A nanobody interface on the circadian clock protein KaiB

The surface this nanobody covers is mostly one helix of KaiB from Persicimonas caeni, with its exposed charged and hydrophobic side chains, the loop that follows it, a neighbouring strand and a helix near the C terminus. All structures here are modelled, and every effect on binding is a computational judgement of the modelled interface, with nothing measured.

Target sequence: MSVNVNSASDVSTSSKNLHVAGDTPAGTRPMNKPSDQTLQLRLYVAPNSRASTLARRNLETALDILQPHEADVEVVDVTEHPRRAARDGALVTPLLVRVQPEPRRKVGGTLEDQKSLLAVLSGLS

Starting nanobody: QVQLVESGGGLVQAGGSLRLSCAASGRISENSSVGWFRQAPGKERDIVAAINLKRGNTYYADSVKGRFTISRDNAKNTVYLQMNSLKPEDTAVYYCNAKKRDLLLGYTEDSWGQGTQVTVSS

The predicted pose of the binder on its target:
């Protein structure tokens, strides 16, 4: 039952909230910039891979720290989607692709360098 | 489901210490991360520190590194923020957050506390 990132329905649900800003959670909404602030990620993984599992867990932790206002994150199994993986250059997995914000960024490996990962996810590199 | 209650805030002189507690009403999943965030008047909420309950790894914002320590007591379902060498710029409402994310299932669950005020006077 996902209406938003928060447990409220619609804010009226603007949702998702969230409203963790300001002097009250409901009183000051996040700086809600349309889609320009959307984080769009793809994580290419291989099944039964320890490196892919570590990358996914490290990405989850980084997202929990960053708390992006809106994020579209897709985990893509390269054995199920080989042409997609090839188009994004995921010949070696795991590979994280930041599709937005531009420019595209690709980060290979287990994503264990947390500071670098946070910089990529925040658009600072 | 899980309710979080912060405590331990208050007024303290610069250079002093406070220990914040975040008590959970029930068990927090080991796959969760627990974080402390703060918001000063007129500013956006910022992360202060976080701990992943399963892996035990921690994160600290640069502004607090070396001064603050996040820790947990599993027996009490409680996460702590020890704040030492406090500065006036640490003045804010501090919030506890527990977040569980599973990118394979496309699932995110989070809980926020109500906040506790920390005021550091010069």
């Amino acid at each position: 039952m996902s209406v938003n990132v928060n447990s409220a329905s619609d804010v009226s649900t603007s949702s998702k909230n969230l409203h963790v800003a300001g002097d009250t959670p409901a009183g000051t909404r996040p700086m809600n910039k349309p889609s320009d602030q959307t984080l769009q990620l793809r994580l290419y993984v291989a099944p039964n891979s320890r490196a892919s599992t570590l990358a996914r867990r490290n990405l989850e932790t980084a997202l929990d720290i960053l708390q992006p206002h809106e994020a579209d994150v897709e985990v893509v199994d390269v054995t199920e989607h080989p042409r997609r993986a090839a188009r994004d250059g995921a010949l070696v997995t795991p590979l994280l692709v930041r599709v937005q914000p531009e420019p595209r960024r690709k980060v290979g490996g287990t994503l264990e360098d947390q500071k670098s990962l946070l910089a990529v996810l925040s658009g600072l590199s | 489901q899980v309710q979080l209650v912060e405590s331990g805030g208050g007024l303290v002189q610069a250079g002093g210490s406070l220990r914040l507690s975040c008590a959970a009403s029930g068990r927090i999943s080991e796959n969760s991360s627990v974080g402390w965030f703060r918001q000063a008047p007129g500013k956006e909420r910022d992360i202060v520190a976080a701990i992943n309950l399963k892996r035990g790894n921690t994160y600290y914002a640069d502004s607090v590194k070396g001064r603050f320590t996040i820790s947990r007591d599993n027996a009490k379902n409680t996460v702590y923020l020890q704040m030492n060498s406090l500065k006036p710029e640490d003045t804010a409402v501090y919030y506890c957050n527990a977040k569980k994310r599973d990118l394979l299932l496309g699932y995110t669950e989070d809980s926020w506390g109500q906040g506790t005020q920390v005021t550091v006077s010069s």

Numbering runs sequentially along each chain. Swaps are always in the binder, and each candidate is compared with the parent sequence, the best design up to that point.

The first candidate swaps K to R at position 54 and T to V at position 108, which seems to help predicted binding. In CDR2, position 54 stays positive and close to the like charge of target R57. In CDR3, V108 brushes target N6, V20 and D23, where T108 had no steady contact. The pose shifts, and these light contacts hardly explain the gain. Both swaps are carried forward.

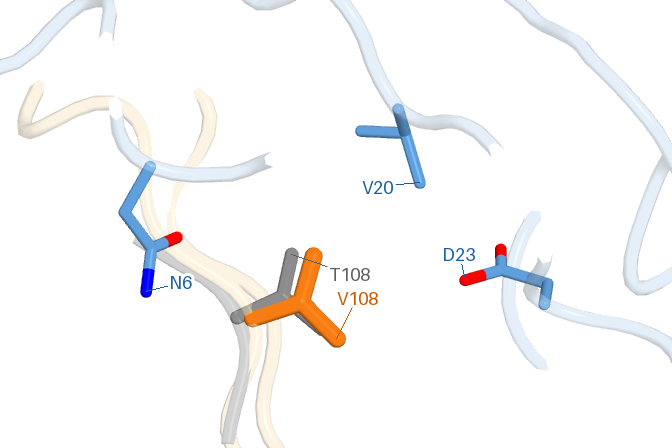
T to V at position 108 near target N6, V20 and D23, with the old side chain gray and overlaid on the new pose, the new one orange and target residues blue. In every panel, a dashed line is a polar contact in that particular model; the text follows the consensus of the predictions, so the two can differ.

With R to N at position 54, Y to T at 59, D to N at 102 and G to P at 106, the next candidate is predicted to perform far worse than the parent sequence. It finds no reliable pose. Binder Y59 lay against target I65 and L118, a hydrophobic patch that the smaller T may not cover, while P could constrain CDR3. The four effects cannot be separated, and the parent stays.

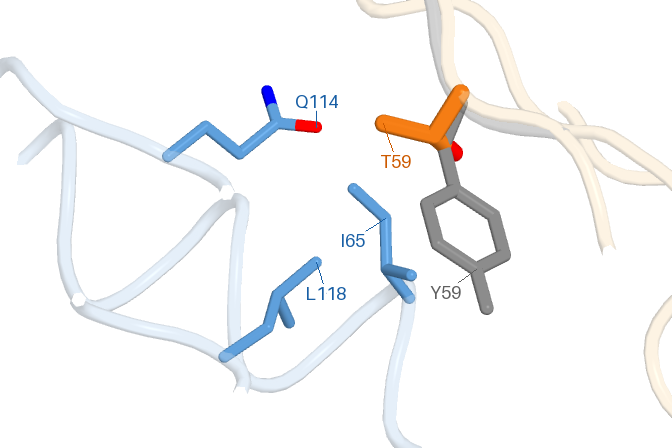
Y to T at position 59, overlaid on the parent pose near target I65, Q114 and L118.

For L to Y at positions 104 and 105 with G to S at 106, the computed outcome is strongly negative, with no trustworthy placement. Binder L104 rested on target R56, while the other two only grazed the target's N-terminal region. Two aromatic rings and the loss of a flexible G may distort the loop. All three swaps are dropped.

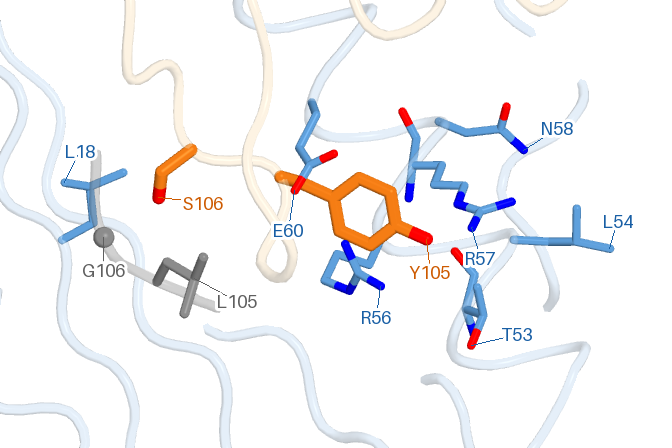
L to Y at position 105 and G to S at 106, overlaid on the parent pose near target L18, R56 and E60.

Combining N to T at position 57, K to R at 100, D to N at 102 and Y to I at 107 appears to help binding in the model. Binder T57 packs against target I65 and Q114, where N57 made only glancing contacts. Neutral N102 removes a negative charge beside target E60, plausibly easing repulsion. Binder R100 and I107 just reach target D64 and A21, respectively.

The pose shifts too: binder S33 and N52 gain packing on target I65, and binder R55 hydrogen bonds to the backbone of target E112. In exchange, binder I47 leaves target I65, binder L103 leaves target L63, and binder N52 loses its hydrogen bond to target T61. No single swap can take the credit, and all four enter the parent sequence.

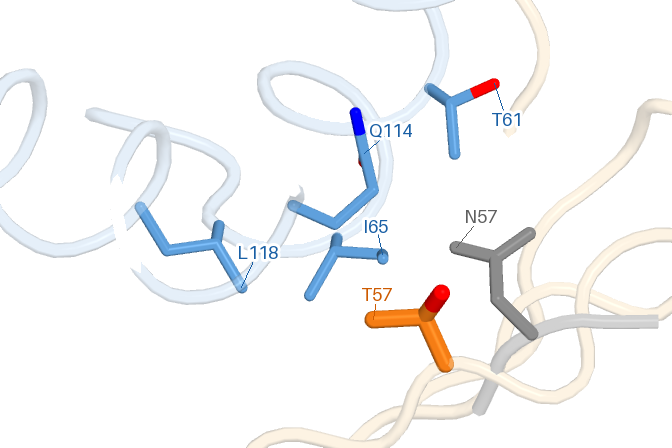
N to T at position 57 among target T61, I65, Q114 and L118.

The candidate with R to N at position 101, I to G at 107 and D to H at 110 performs far worse in prediction and has no convincing pose. Binder R101 packed along target V20, E60, L63 and D64, holding D64 by a salt bridge and a backbone hydrogen bond. N has neither its reach nor its charge. The other two positions made little or no contact, so 101 is the likeliest cause. The parent is kept.

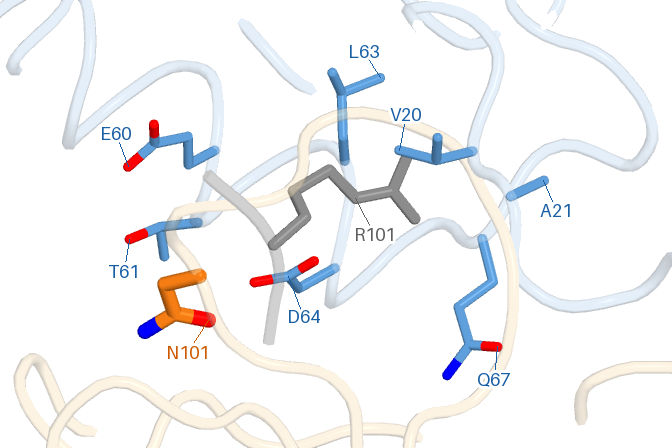
R to N at position 101, overlaid on the parent pose near target E60, L63 and D64.

Swapping R to Y at position 101 and L to H at 105 is also computed as strongly negative, and the binder no longer docks reliably. Y offers bulk but cannot form a salt bridge with target D64. Binder L105 had no steady contact, which again points toward 101, though an effect on loop shape remains possible. Neither swap is retained.

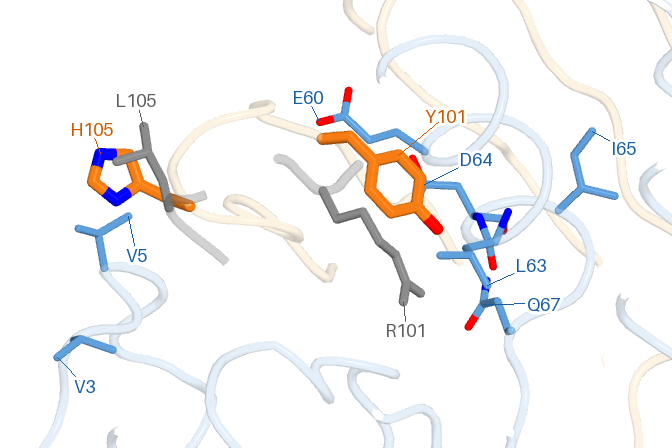
R to Y at position 101 and L to H at 105, overlaid on the parent pose near target E60, L63 and D64.

Together, S to I at position 33, R to K at 55 and R to L at 101 seem to hurt predicted binding badly, leaving no dependable pose. L101 gives up the charge facing target D64. In CDR1, branched I may crowd the spot where S33 met target D64 and I65. K55 stays positive but may not reproduce the hydrogen bonds R55 made to target N58 and E112. The parent stands.

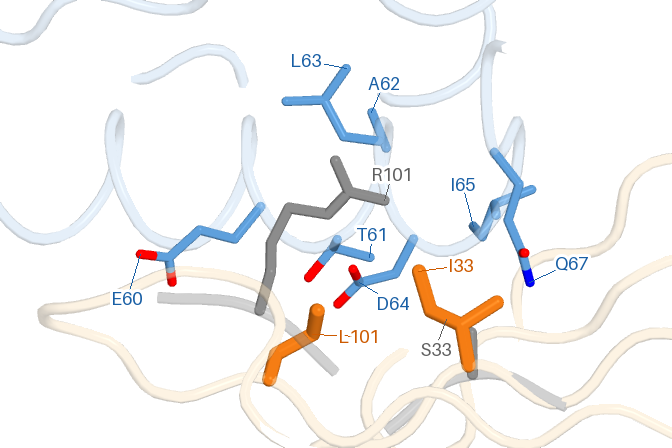
R to L at position 101 and S to I at 33, overlaid on the parent pose near target E60, D64 and I65.

With S to L at position 33 and L to I at 105, the candidate is expected to perform far worse than the parent sequence, and its placement is uncertain. The swap at 105 is conservative and involves no steady contact. The likelier trouble is that L33 is too large for the space against target D64 and I65. Both are discarded.

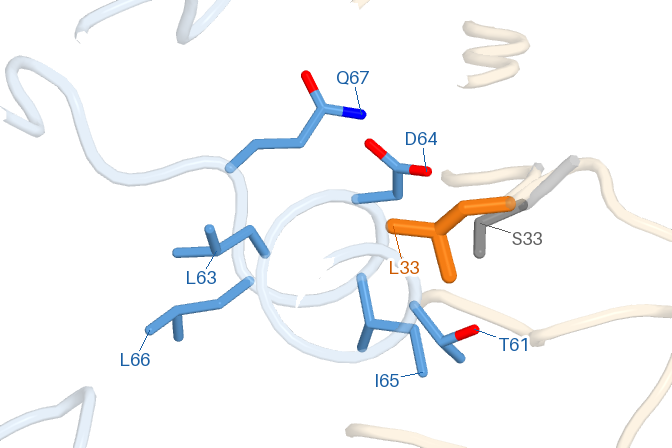
S to L at position 33, overlaid on the parent pose near target D64 and I65.

For S to A at position 33, N to A at 52 and R to N at 55, the computed outcome is positive. Binder A33 keeps the packing on target D64 and I65, and binder A52 stays on I65 while leaving target T61. Small nonpolar groups plausibly suit that hydrophobic side chain. Binder N55 only skims target T61 and Q114, so the gain comes despite losing the hydrogen bonds of R55 and its salt bridge to target E112. The pose shifts, and all three swaps join the parent sequence.

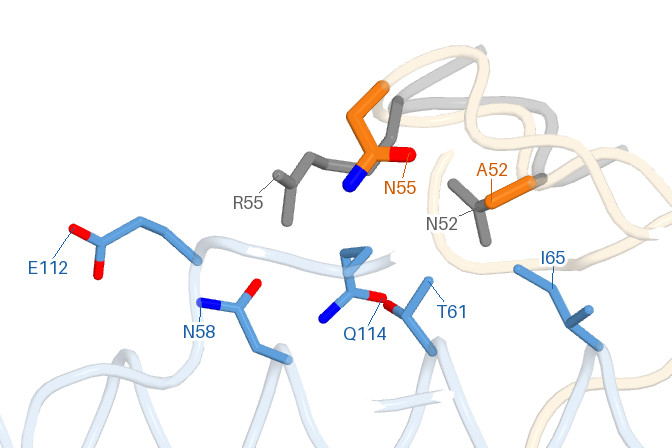
R to N at position 55 and N to A at 52 near target N58, T61, I65 and E112.

Swapping R to K at position 54 and L to I at 103 seems to hurt modelled binding. By now binder R54 packs on target R57 despite their like charges and hydrogen bonds to target N58 and T61. In the shifted pose K54 holds no steady contact, perhaps for lack of the guanidinium group. Binder I103 keeps target L59, E60 and V73 and gains L18, but loses R56 and V75. Either loss could matter, and the parent is unchanged.

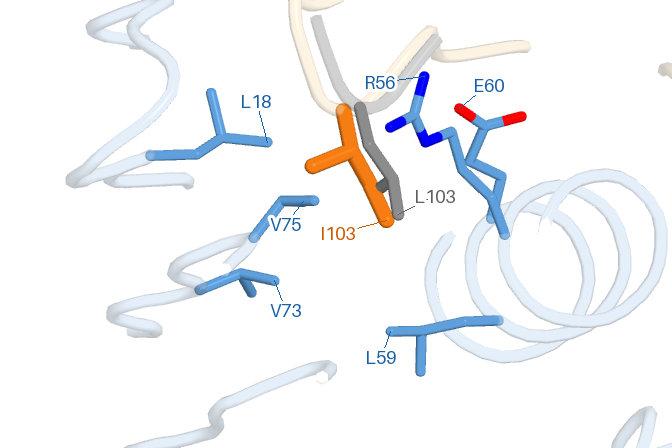
L to I at position 103 among target R56, L59, E60, V73 and V75, with the old binder overlaid on the new pose.

The candidate with N to R at position 55, T to N at 57, L to E at 104 and I to W at 107 is predicted to perform far worse, with no credible pose. Reverting 57 may forfeit packing on target I65 and Q114, though both restored residues were tolerated earlier. Positions 104 and 107 had no steady contacts in the parent, so the contacts leave this large drop unexplained. Nothing is carried forward.

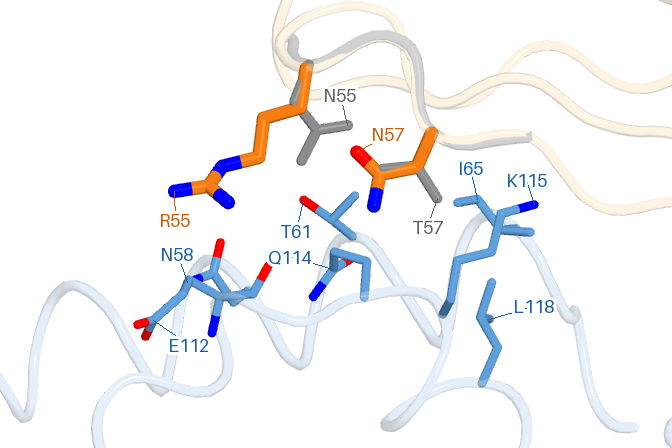
T to N at position 57 and N to R at 55, overlaid on the parent pose near target T61, I65 and Q114.

For R to Q at position 54 and L to K at 103, the computed effect is strongly negative and no firm pose emerges. Binder L103 sat among target R56, L59, E60, V73 and V75, a largely hydrophobic site where burying a charge is probably costly. The shorter Q54 may also miss target N58 and T61. The parent remains.

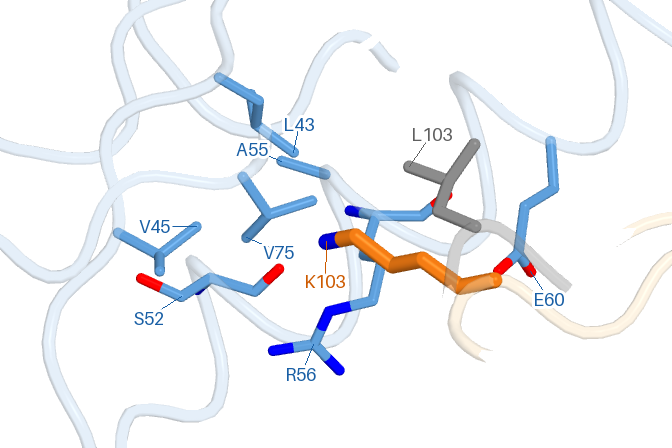
L to K at position 103, overlaid on the parent pose near target L43, R56, E60 and V75.

Combining A to K at position 33, A to T at 50, T to H at 57 and R to N at 100 appears very damaging to predicted binding, with no settled placement. The first three all enlarge side chains that touch target I65, so crowding is a reasonable inference, even though K33 might have paired with target D64. Binder R100 only grazed D64. The set is dropped.

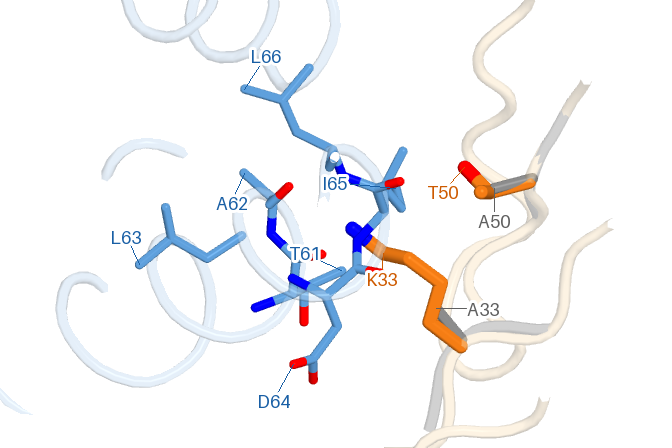
A to K at position 33 and A to T at 50, overlaid on the parent pose near target D64 and I65.

With R to H at position 54, T to V at 58 and R to L at 101, the candidate performs far worse in the model and cannot be placed with confidence. L101 cannot keep the salt bridge to target D64 or the side-chain hydrogen bond to the backbone of target L63. H54 may fall short of target N58 and T61, while binder T58 only brushed target L118. The parent is retained.

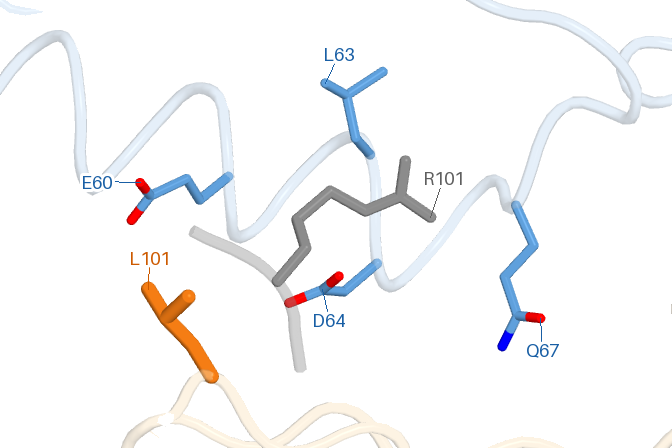
R to L at position 101, overlaid on the parent pose near target E60, L63, D64 and Q67.

For T to D at position 58, N to L at 97 and N to T at 102, the computed outcome is strongly negative. Binder L97 packs on target Q67 but cannot make the hydrogen bond N97 did. Positions 58 and 102 keep their faint contacts with target L118 and E60. As the pose shifts, binder R101 loses its packing on target E60 and its hydrogen bond to target L63. These losses may account for the drop, and the swaps are not kept.

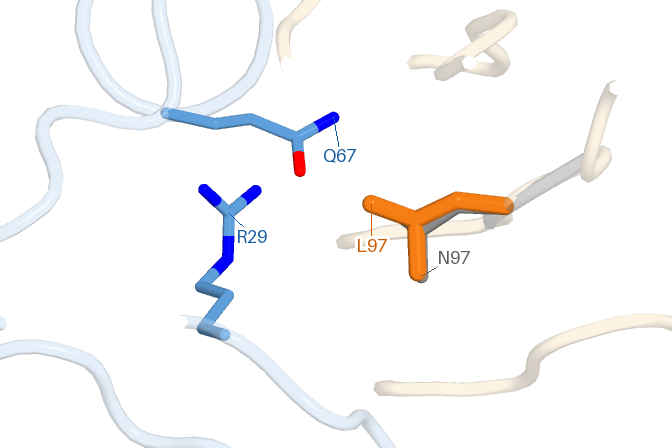
N to L at position 97 near target R29 and Q67, with the old binder overlaid on the new pose.

The best design overall is the ninth candidate, which has a confidently modelled interface and is predicted to bind far better than the start. It differs from the start at A33, A52, R54, N55, T57, R100, N102, I107 and V108.

Final nanobody: QVQLVESGGGLVQAGGSLRLSCAASGRISENSAVGWFRQAPGKERDIVAAIALRNGTTYYADSVKGRFTISRDNAKNTVYLQMNSLKPEDTAVYYCNAKRRNLLLGIVEDSWGQGTQVTVSS

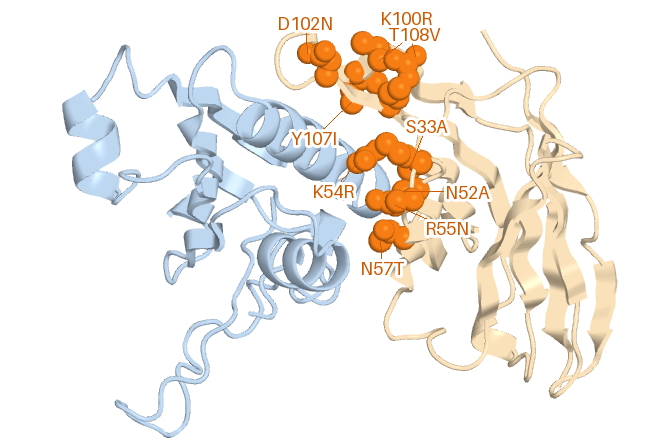
The final complex, with the target pale blue, the binder pale orange and side chains that differ from the start as orange spheres.

Since every candidate changes several positions, the preferences of this target are inferences. In CDR3, the predictions favor a long, positive R101 against target D64, L at 103 in the hydrophobic site formed by target L59, V73 and V75, and a neutral residue at 102 beside target E60. Target Q67 is met by hydrogen bonds from binder N97 and K99 and by packing from binder F37. Around target I65, they favor compact side chains at binder 33, 50, 52 and 57, with the ring of Y59 alongside. Binder R54 supplies hydrogen bonds to target N58 and T61, and framework D46 forms a salt bridge with target K33. The predictions argue against replacing R101 or R54, putting a charge at 103, removing the polar group at 97, or adding bulk at 33.